The target was a DUF3791 domain-containing protein from Coriobacteriia.

Target sequence: MGFLTGWCNEQTGCEGDYMAQSKNDAIFFVVWLLNHVAREWGKSTAETYRLLESVDIVSGYLYPSYDVLHAMGREALVEDVTLLARKRGLSV

Starting nanobody, numbered sequentially along the chain: AVQLQASGGGFVQPGGSLRLSCAASGFTKEYFLSGWFRQAPGKEREFVSYIRTSIDLTYYADSVKGRFTISRDNSKNTVYLQMNSLRAEDTATYYCAKVLQSDSGPYYSYSSYWGQGTQVTVSS

Folding the sequences together gives this model.
């Protein structure tokens, strides 16, 4: 209920559209990164997601840190995720 | 509470140098990643450089490679951006950001924090 403020903000869902677009942007970023990590690991995107989430990287790192991470470069992100996965015990 | 202080901005002529600093306070654990970003008026925020502290991995945007150097001083919990050979296109407000680990759960969670900006103006 607190996502919209004022009547102008509820017309056609102005802030609602922004919130949906922001959520969609984060989802696109995560999917984009997963595809590149999967390519680096030689695995499917689905398997890569399962592995990363088994050590809480998608929900515990990627989404909470989206504001900083999405502004970084692809090569740096792929290496960063791989190193974190290894630190958390994955054989990748 | 975590607070980031970005400083070191100023006016400089093209070809000049500046060193930005990002000092952090309120940390209970070492930061995991620190980065520099910039935003010129009317433009989107743009990545400049980052450093991952556990392995000293650094990365730079193509537009600044060879001119800017990110570094850190663990004893002062401070990250620096040395900017050389400055150009008019480097004019922007520069922001530092850090990603920190949280102590909750069997795996660490992460949170991002942003400092206030410091203005860099490169003009003849």
């Amino acid at each position: 209920m607190g996502f919209l403020t004022g009547w102008c903000n509820e017309q056609t869902g102005c802030e609602g559209d922004y919130m949906a677009q922001s959520k969609n942007d984060a989802i696109f970023f995560v999917v984009w990164l997963l595809n590149h990590v999967a390519r680096e690991w030689g695995k499917s995107t689905a398997e890569t997601y399962r592995l990363l989430e088994s050590v809480d990287i998608v929900s515990g790192y990627l989404y909470p840190s989206y504001d900083v991470l999405h502004a970084m470069g692809r090569e740096a992100l792929v290496e960063d995720v791989t190193l974190l996965a290894r630190k958390r015990g994955l054989s990748v | 509470a975590v607070q980031l202080q970005a400083s070191g901005g100023g006016f400089v002529q093209p070809g000049g140098s500046l060193r930005l600093s990002c000092a952090a306070s309120g940390f209970t654990k070492e930061y995991f990643l620190s980065g520099w970003f910039r935003q010129a008026p009317g433009k989107e925020r743009e990545f400049v450089s980052y450093i991952r502290t556990s392995i000293d991995l650094t990365y730079y945007a193509d537009s600044v490679k060879g001119r800017f150097t990110i570094s850190r001083d663990n004893s002062k919990n401070t990250v620096y951006l040395q900017m050389n050979s400055l150009r008019a296109e480097d004019t922007a407000t520069y922001y530092c950001a850090k990603v920190l680990q949280s102590d909750s759960g069997p795996y660490y969670s992460y949170s991002s924090y942003w400092g206030q900006g410091t203005q860099v103006t490169v003009s003849s």

All complexes were modelled, so the structures and binding outcomes are predictions, not measurements.

Y107R/Y110R was predicted to be roughly neutral for binding relative to the parent, which was the starting nanobody. That parent had no reliable placement on the target. In the variant, R107 in CDR3 formed salt bridges with target E53 and D56 and a hydrogen bond to target S59, while R110 only grazed target P64 and D67. The charge pairs brought no evident advantage, and the parent stayed.

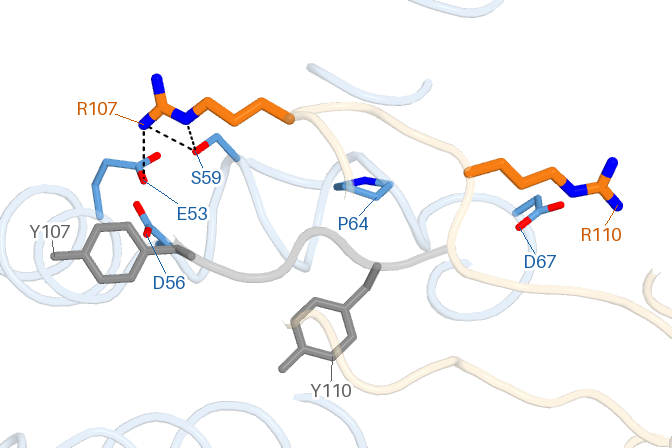
Y107R/Y110R near target E53, D56, S59, P64 and D67, with the parent laid onto the new pose, old side chains gray, new ones orange and target residues blue. The close-ups each come from a single predicted structure, whose polar contacts are dashed; a bond that most other predictions lack is treated as absent in the text.

The sequence containing Y107H was predicted to bind about as tightly as the parent. Neither tyrosine nor histidine at this CDR3 position gave a well-defined complex, so there were no contacts to compare. The mutation was dropped.

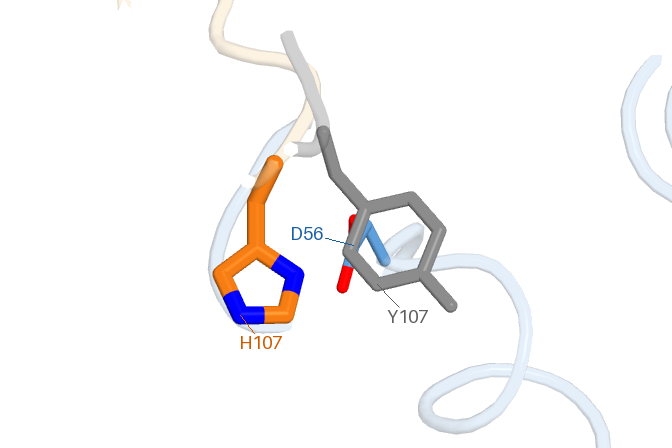
Y107H near target D56, with the parent laid onto the new pose.

With Y59T/A97L/Y108F/S112T on the binder, predicted binding went down against the parent. One mutation lay in CDR2 and the rest in CDR3. The binder's placement was uncertain before and after, leaving the decline unexplained, and none was kept.

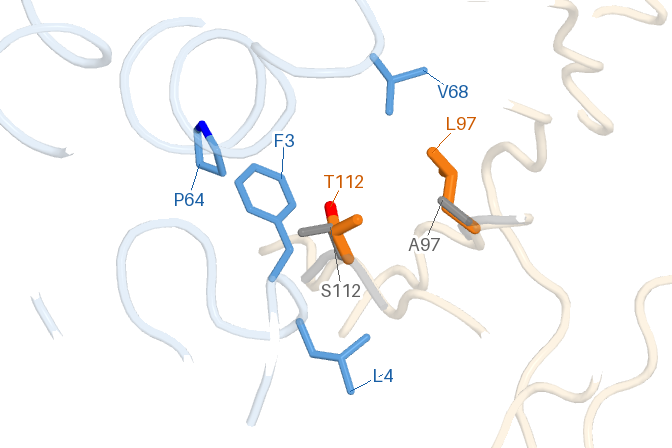
A97L and S112T with target F3, L4, P64 and V68, the parent overlaid on the new pose.

Modelled binding after R52N/I55Y/Y59K/Y110K was tentatively reduced. These mutations changed both charge and bulk in CDR2 and CDR3, but again no dependable complex emerged and no single mutation could be blamed. The starting sequence remained the parent.

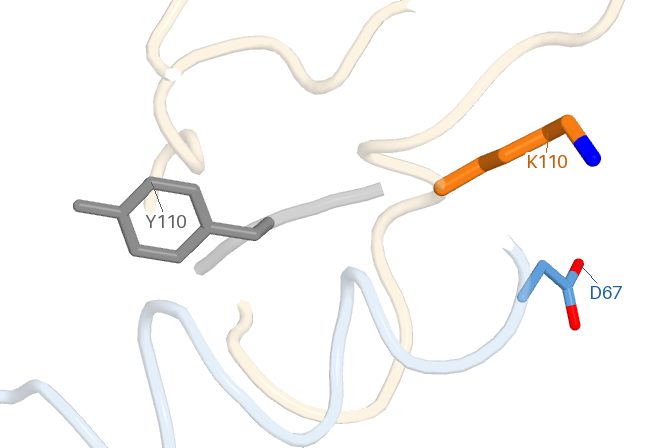
Y110K near target D67, with the parent overlaid on the new pose.

For F32V/Y50M, the predicted verdict was neutral. The parent offered no defined contacts for comparison. In the variant, V32 in CDR1 had no persistent partner, and M50 in CDR2 only brushed target V68. Neither was carried forward.

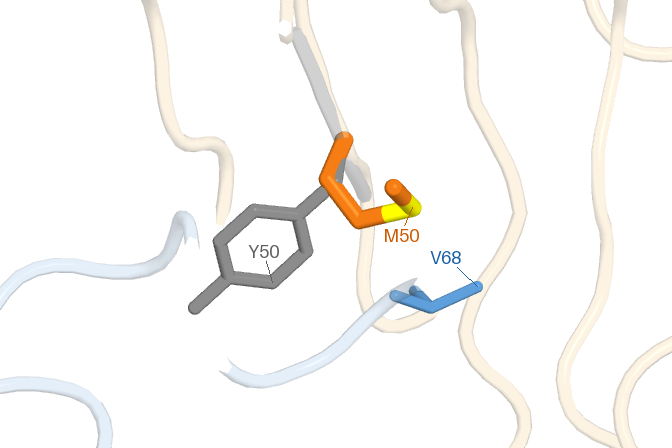
Y50M near target V68, with the parent laid onto the new pose.

F32Y/L57S was predicted to be strongly beneficial relative to the parent. Where the complex had been undefined, Y32 in CDR1 now lay against target Y61, D80 and L84 and hydrogen-bonded to D80. S57 in CDR2 made only glancing contact with target L83.

Tyrosine plausibly suited this mixed patch because its ring could meet the aromatic and aliphatic side chains while its hydroxyl donated a hydrogen bond to the carboxylate. That made F32Y the likelier contributor, although the variant did not separate it from the removal of the leucine. Both mutations passed into the new parent.

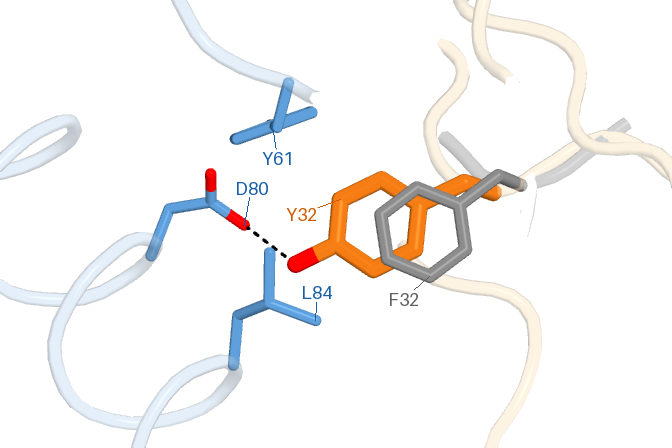
F32Y among target Y61, D80 and L84, with the previous parent laid onto the new pose.

The sequence containing R52N/Y59I was predicted to bind far more loosely than this parent. In the parent's CDR2, R52 formed a salt bridge with target D80 and rested on target L83, while Y59 lay along target E75, A76 and E79 and hydrogen-bonded to E75. N52 offered only a hydrogen bond to D80, and I59 reached only A76.

Binder I55 picked up contact with target L83, and binder D62 no longer sat near the like charge of target E75. These changes apparently could not make up for a lost charge pair and reduced coverage of the helix. The variant was set aside.

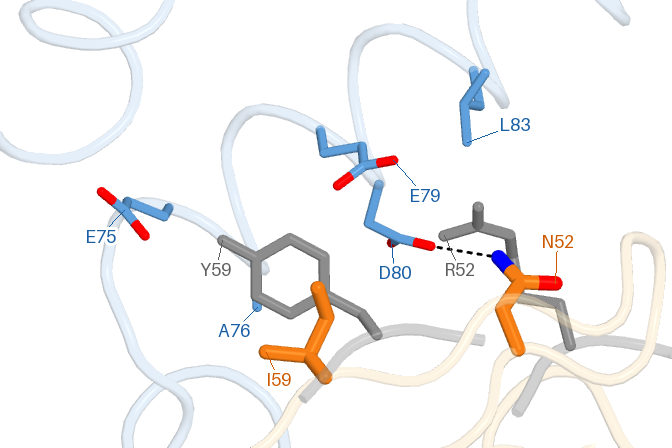
R52N/Y59I with target E75, A76, E79, D80 and L83.

With Y59K alone on the binder, computed binding fell far below the parent's. The lysine made a salt bridge with target E75 and still touched A76, but lost the tyrosine's packing against E75 and E79. Elsewhere, binder Y32, F47 and R52 lost contact with target L84, A76 and L83, respectively. Although this stretch of helix was acidic, a broad ring seemed to serve it better than a complementary charge, perhaps by helping to seat the neighbouring residues. Y59 was retained.

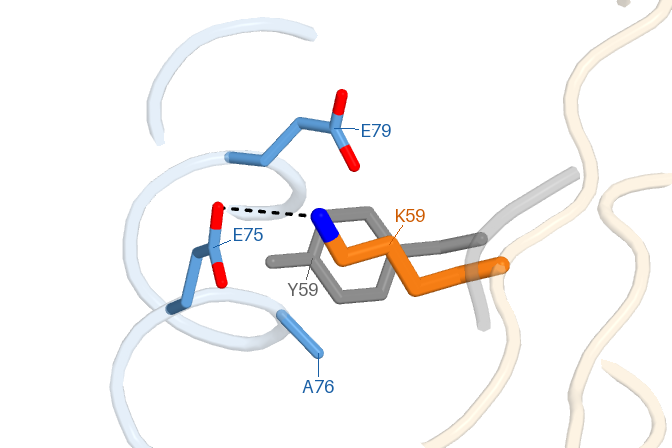
Y59K beside target E75, A76 and E79.

Predicted binding after Y113N was tentatively reduced. Tyrosine and asparagine at this CDR3 position both made only marginal contact with target V68, so the contacts did not explain the result. The ring may have supported the loop's own shape. The parent was unchanged.

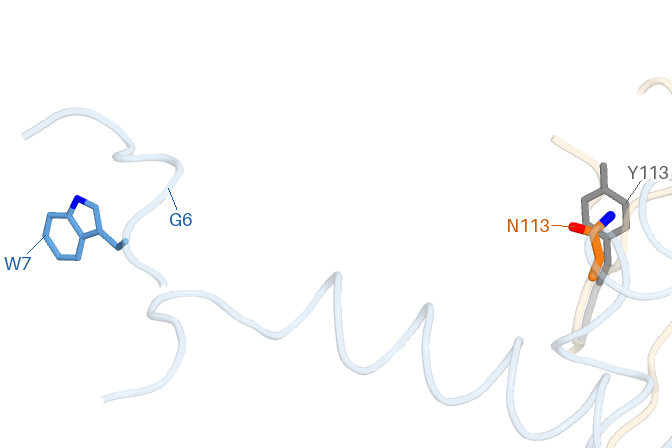
Y113N with target G6 and W7.

For L33F/Y108P, the predicted verdict was unfavorable. F33 in CDR1 rested on target M72, as the leucine had. P108 in CDR3 skimmed target G60 and R88, where the tyrosine had skimmed only R88. Binder I55 gained contact with target L83, but binder Y32 and W114 lost their packing against target D80 and D67, respectively. Either the bulkier ring or the proline's constraint on the backbone could have disturbed those contacts. Neither mutation was kept.

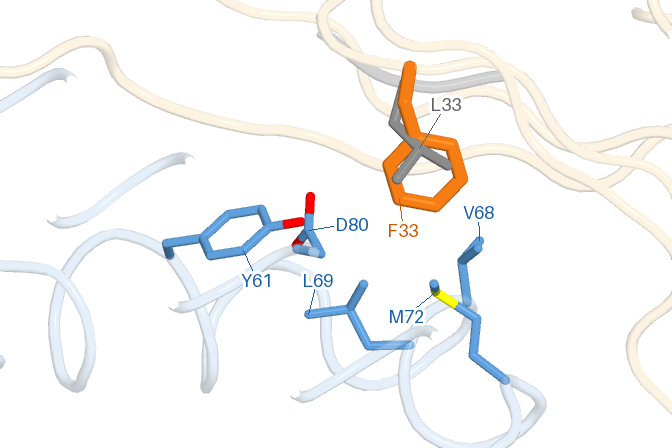
L33F among target Y61, V68, L69, M72 and D80.

R52Q/Y59K was expected to be detrimental relative to the parent. Q52 replaced the arginine's salt bridge to target D80 with a hydrogen bond and gave up target L83, which binder I55 now touched. K59 kept contact with target A76 and paired with E79, but lacked the tyrosine's wider packing and its hydrogen bond to E75.

The result again suggested that charge could not stand in for the ring at binder position 59. The decline was milder than with Y59K alone, for reasons the contacts left unclear, so it did not establish a separate cost for losing R52. The parent stood.

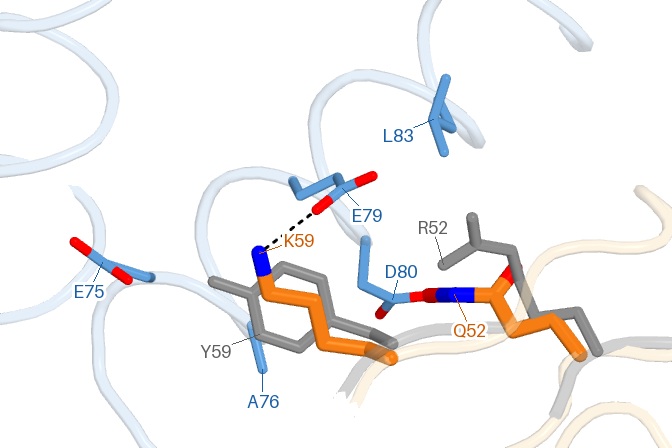
R52Q/Y59K with target E75, A76, E79, D80 and L83.

The sequence containing Y32F/I55V bound far more loosely in the predictions. F32 still met target Y61 and L84 but lost both the hydrogen bond and the packing with D80. V55 in CDR2 lightly touched target L83, where the isoleucine had had no lasting contact.

Other contacts rearranged as well. Binder Y59 lost its packing against target E75 and gained a hydrogen bond to E79, binder F47 left target A76, and binder Y110 gained a backbone hydrogen bond with target G60. The missing hydroxyl at position 32 was the most direct explanation, though a contribution from I55V could not be excluded. Both mutations were discarded.

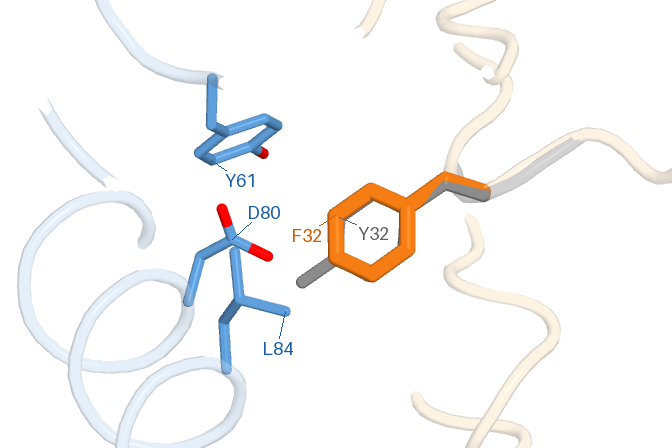
Y32F among target Y61, D80 and L84.

With L33N/S54E/A97N/Y110F on the binder, predicted binding was sharply down against the parent. N33 exchanged packing against target M72 for a hydrogen bond to target Y61, and N97 scarcely reached target V68, on which the alanine had rested. F110 stayed against target Y61 and made a backbone hydrogen bond with G60, but lost the tyrosine's hydrogen bond to target R88. E54 formed a salt bridge with target K87, which the serine had only grazed.

The binder also shifted, separating its Y32 from target D80 and its F47 from target A76. Placing polar amides against hydrophobic M72 and V68 may have caused this, but the individual effects could not be separated. None of the mutations was adopted.

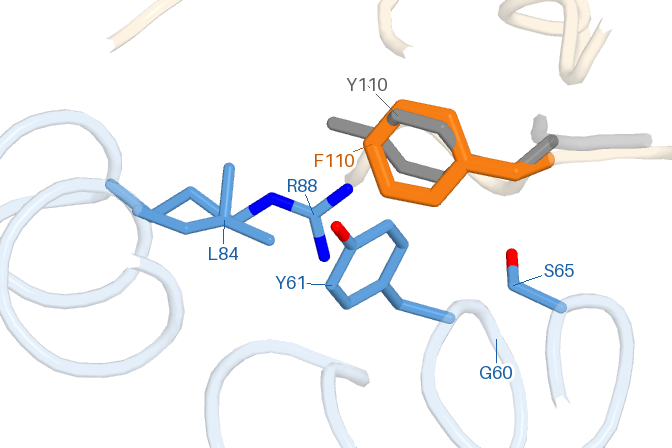
Y110F with target G60, Y61, S65, L84 and R88.

Binding after Y50F was greatly reduced, according to the model. In the parent's CDR2, Y50 lay against target M72, A76 and D80 and hydrogen-bonded to the backbone of A76. Phenylalanine preserved the packing with M72 and A76 but lost that bond and the D80 contact. Because this single mutation removed only a hydroxyl, it was good evidence that the group helped anchor CDR2 to the helix. Y50 stayed.

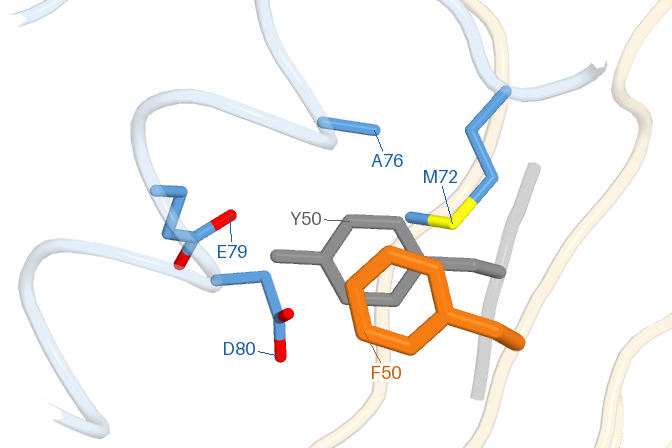
Y50F beside target M72, A76, E79 and D80.

For V99I, the predicted verdict was favorable. The valine in CDR3 had touched target S65 and V68. Isoleucine kept both and also reached target Y61 and L69, although binder S112 lost contact with S65. The extra carbon probably filled spare room in a largely hydrophobic patch while preserving valine's branching near the backbone. This variant became the parent.

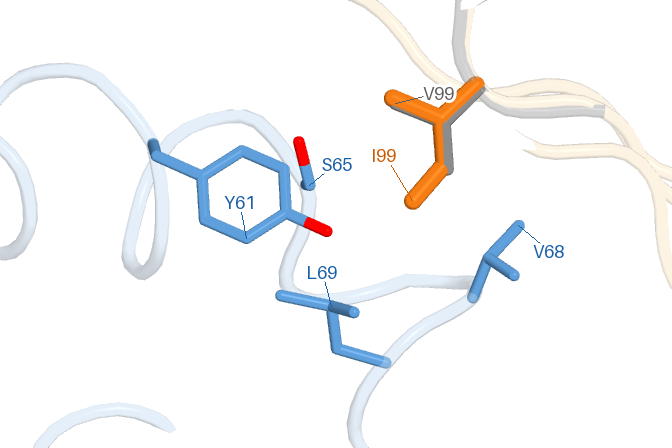
V99I among target Y61, S65, V68 and L69, with the previous parent laid onto the new pose.

Y31I/S54D/S102R/D103R was predicted to be beneficial relative to that parent. D54 in CDR2 turned the serine's faint contact with target K87 into a salt bridge. Binder position 31 in CDR1 and positions 102 and 103 in CDR3 had no stable target contact before or after. Binder Y108 and S112 gained packing against target R88 and S65, while binder L33, R52 and Y107 lost theirs against target M72, L83 and V55, respectively.

The salt bridge was the most visible gain, but it could not take sole credit. E54 had also paired with target K87 in a variant that fared much worse, and the other mutations here might have acted through loop shape or overall charge. All were carried forward.

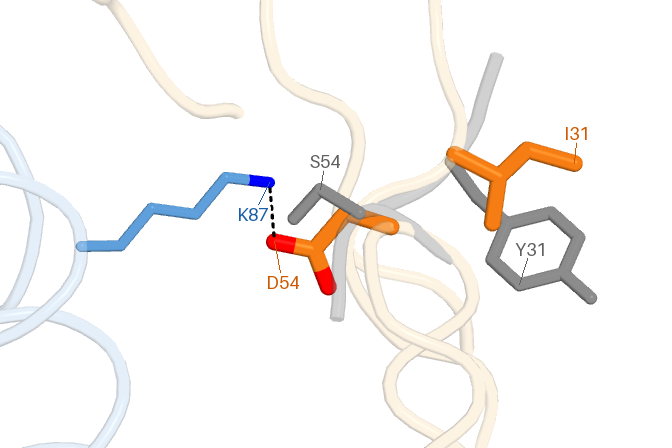
S54D and Y31I, shown with target K87.

The best design overall was F32Y/L57S/V99I/Y31I/S54D/S102R/D103R, which had a confidently modelled interface and was predicted to bind far better than the starting nanobody.

Final sequence: AVQLQASGGGFVQPGGSLRLSCAASGFTKEIYLSGWFRQAPGKEREFVSYIRTDIDSTYYADSVKGRFTISRDNSKNTVYLQMNSLRAEDTATYYCAKILQRRSGPYYSYSSYWGQGTQVTVSS

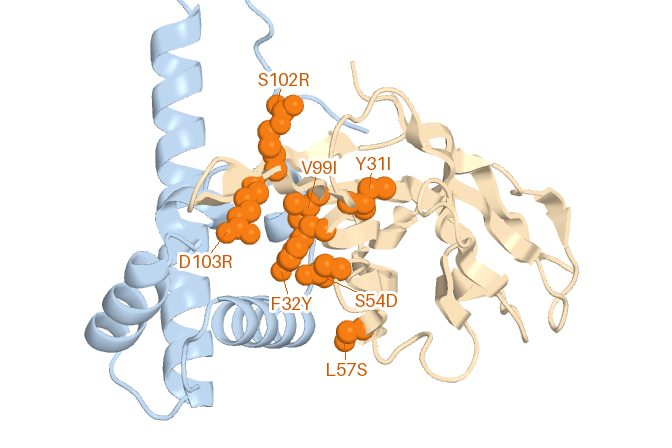
The whole final complex, with the target pale blue, the binder pale orange and side chains that differ from the start as orange spheres.

The predictions favored a binder that met the target's acidic helix with tyrosines. Binder Y32 and Y50 combined ring packing with hydrogen bonds around target D80 and A76, and binder Y59 covered target E75, A76 and E79. Single mutations supported Y50 and Y59, whereas the case for Y32 rested on paired mutations. Binder R52 and D54 supplied opposite charges for target D80 and K87, although neither was tested alone.

Against target Y61, V68 and L69, the predictions preferred isoleucine to valine at binder position 99. In the final model, binder A97, S112 and the framework aromatics F37, F47 and W114 covered the adjoining surface of target V68, A71, M72 and A76. Binder I55 lay against target L83 and K87, and binder Y108 and Y110 met target R88.

The predictions disfavored removing the hydroxyl from binder Y50 and probably Y32, trading the ring of Y59 for lysine, and replacing Y113 with asparagine. Less certainly, they also disfavored polar residues at binder positions 33 and 97. A new salt bridge was no guarantee of better predicted binding, and it accompanied an improvement only when the tyrosines at 32, 50 and 59 stayed seated on the target.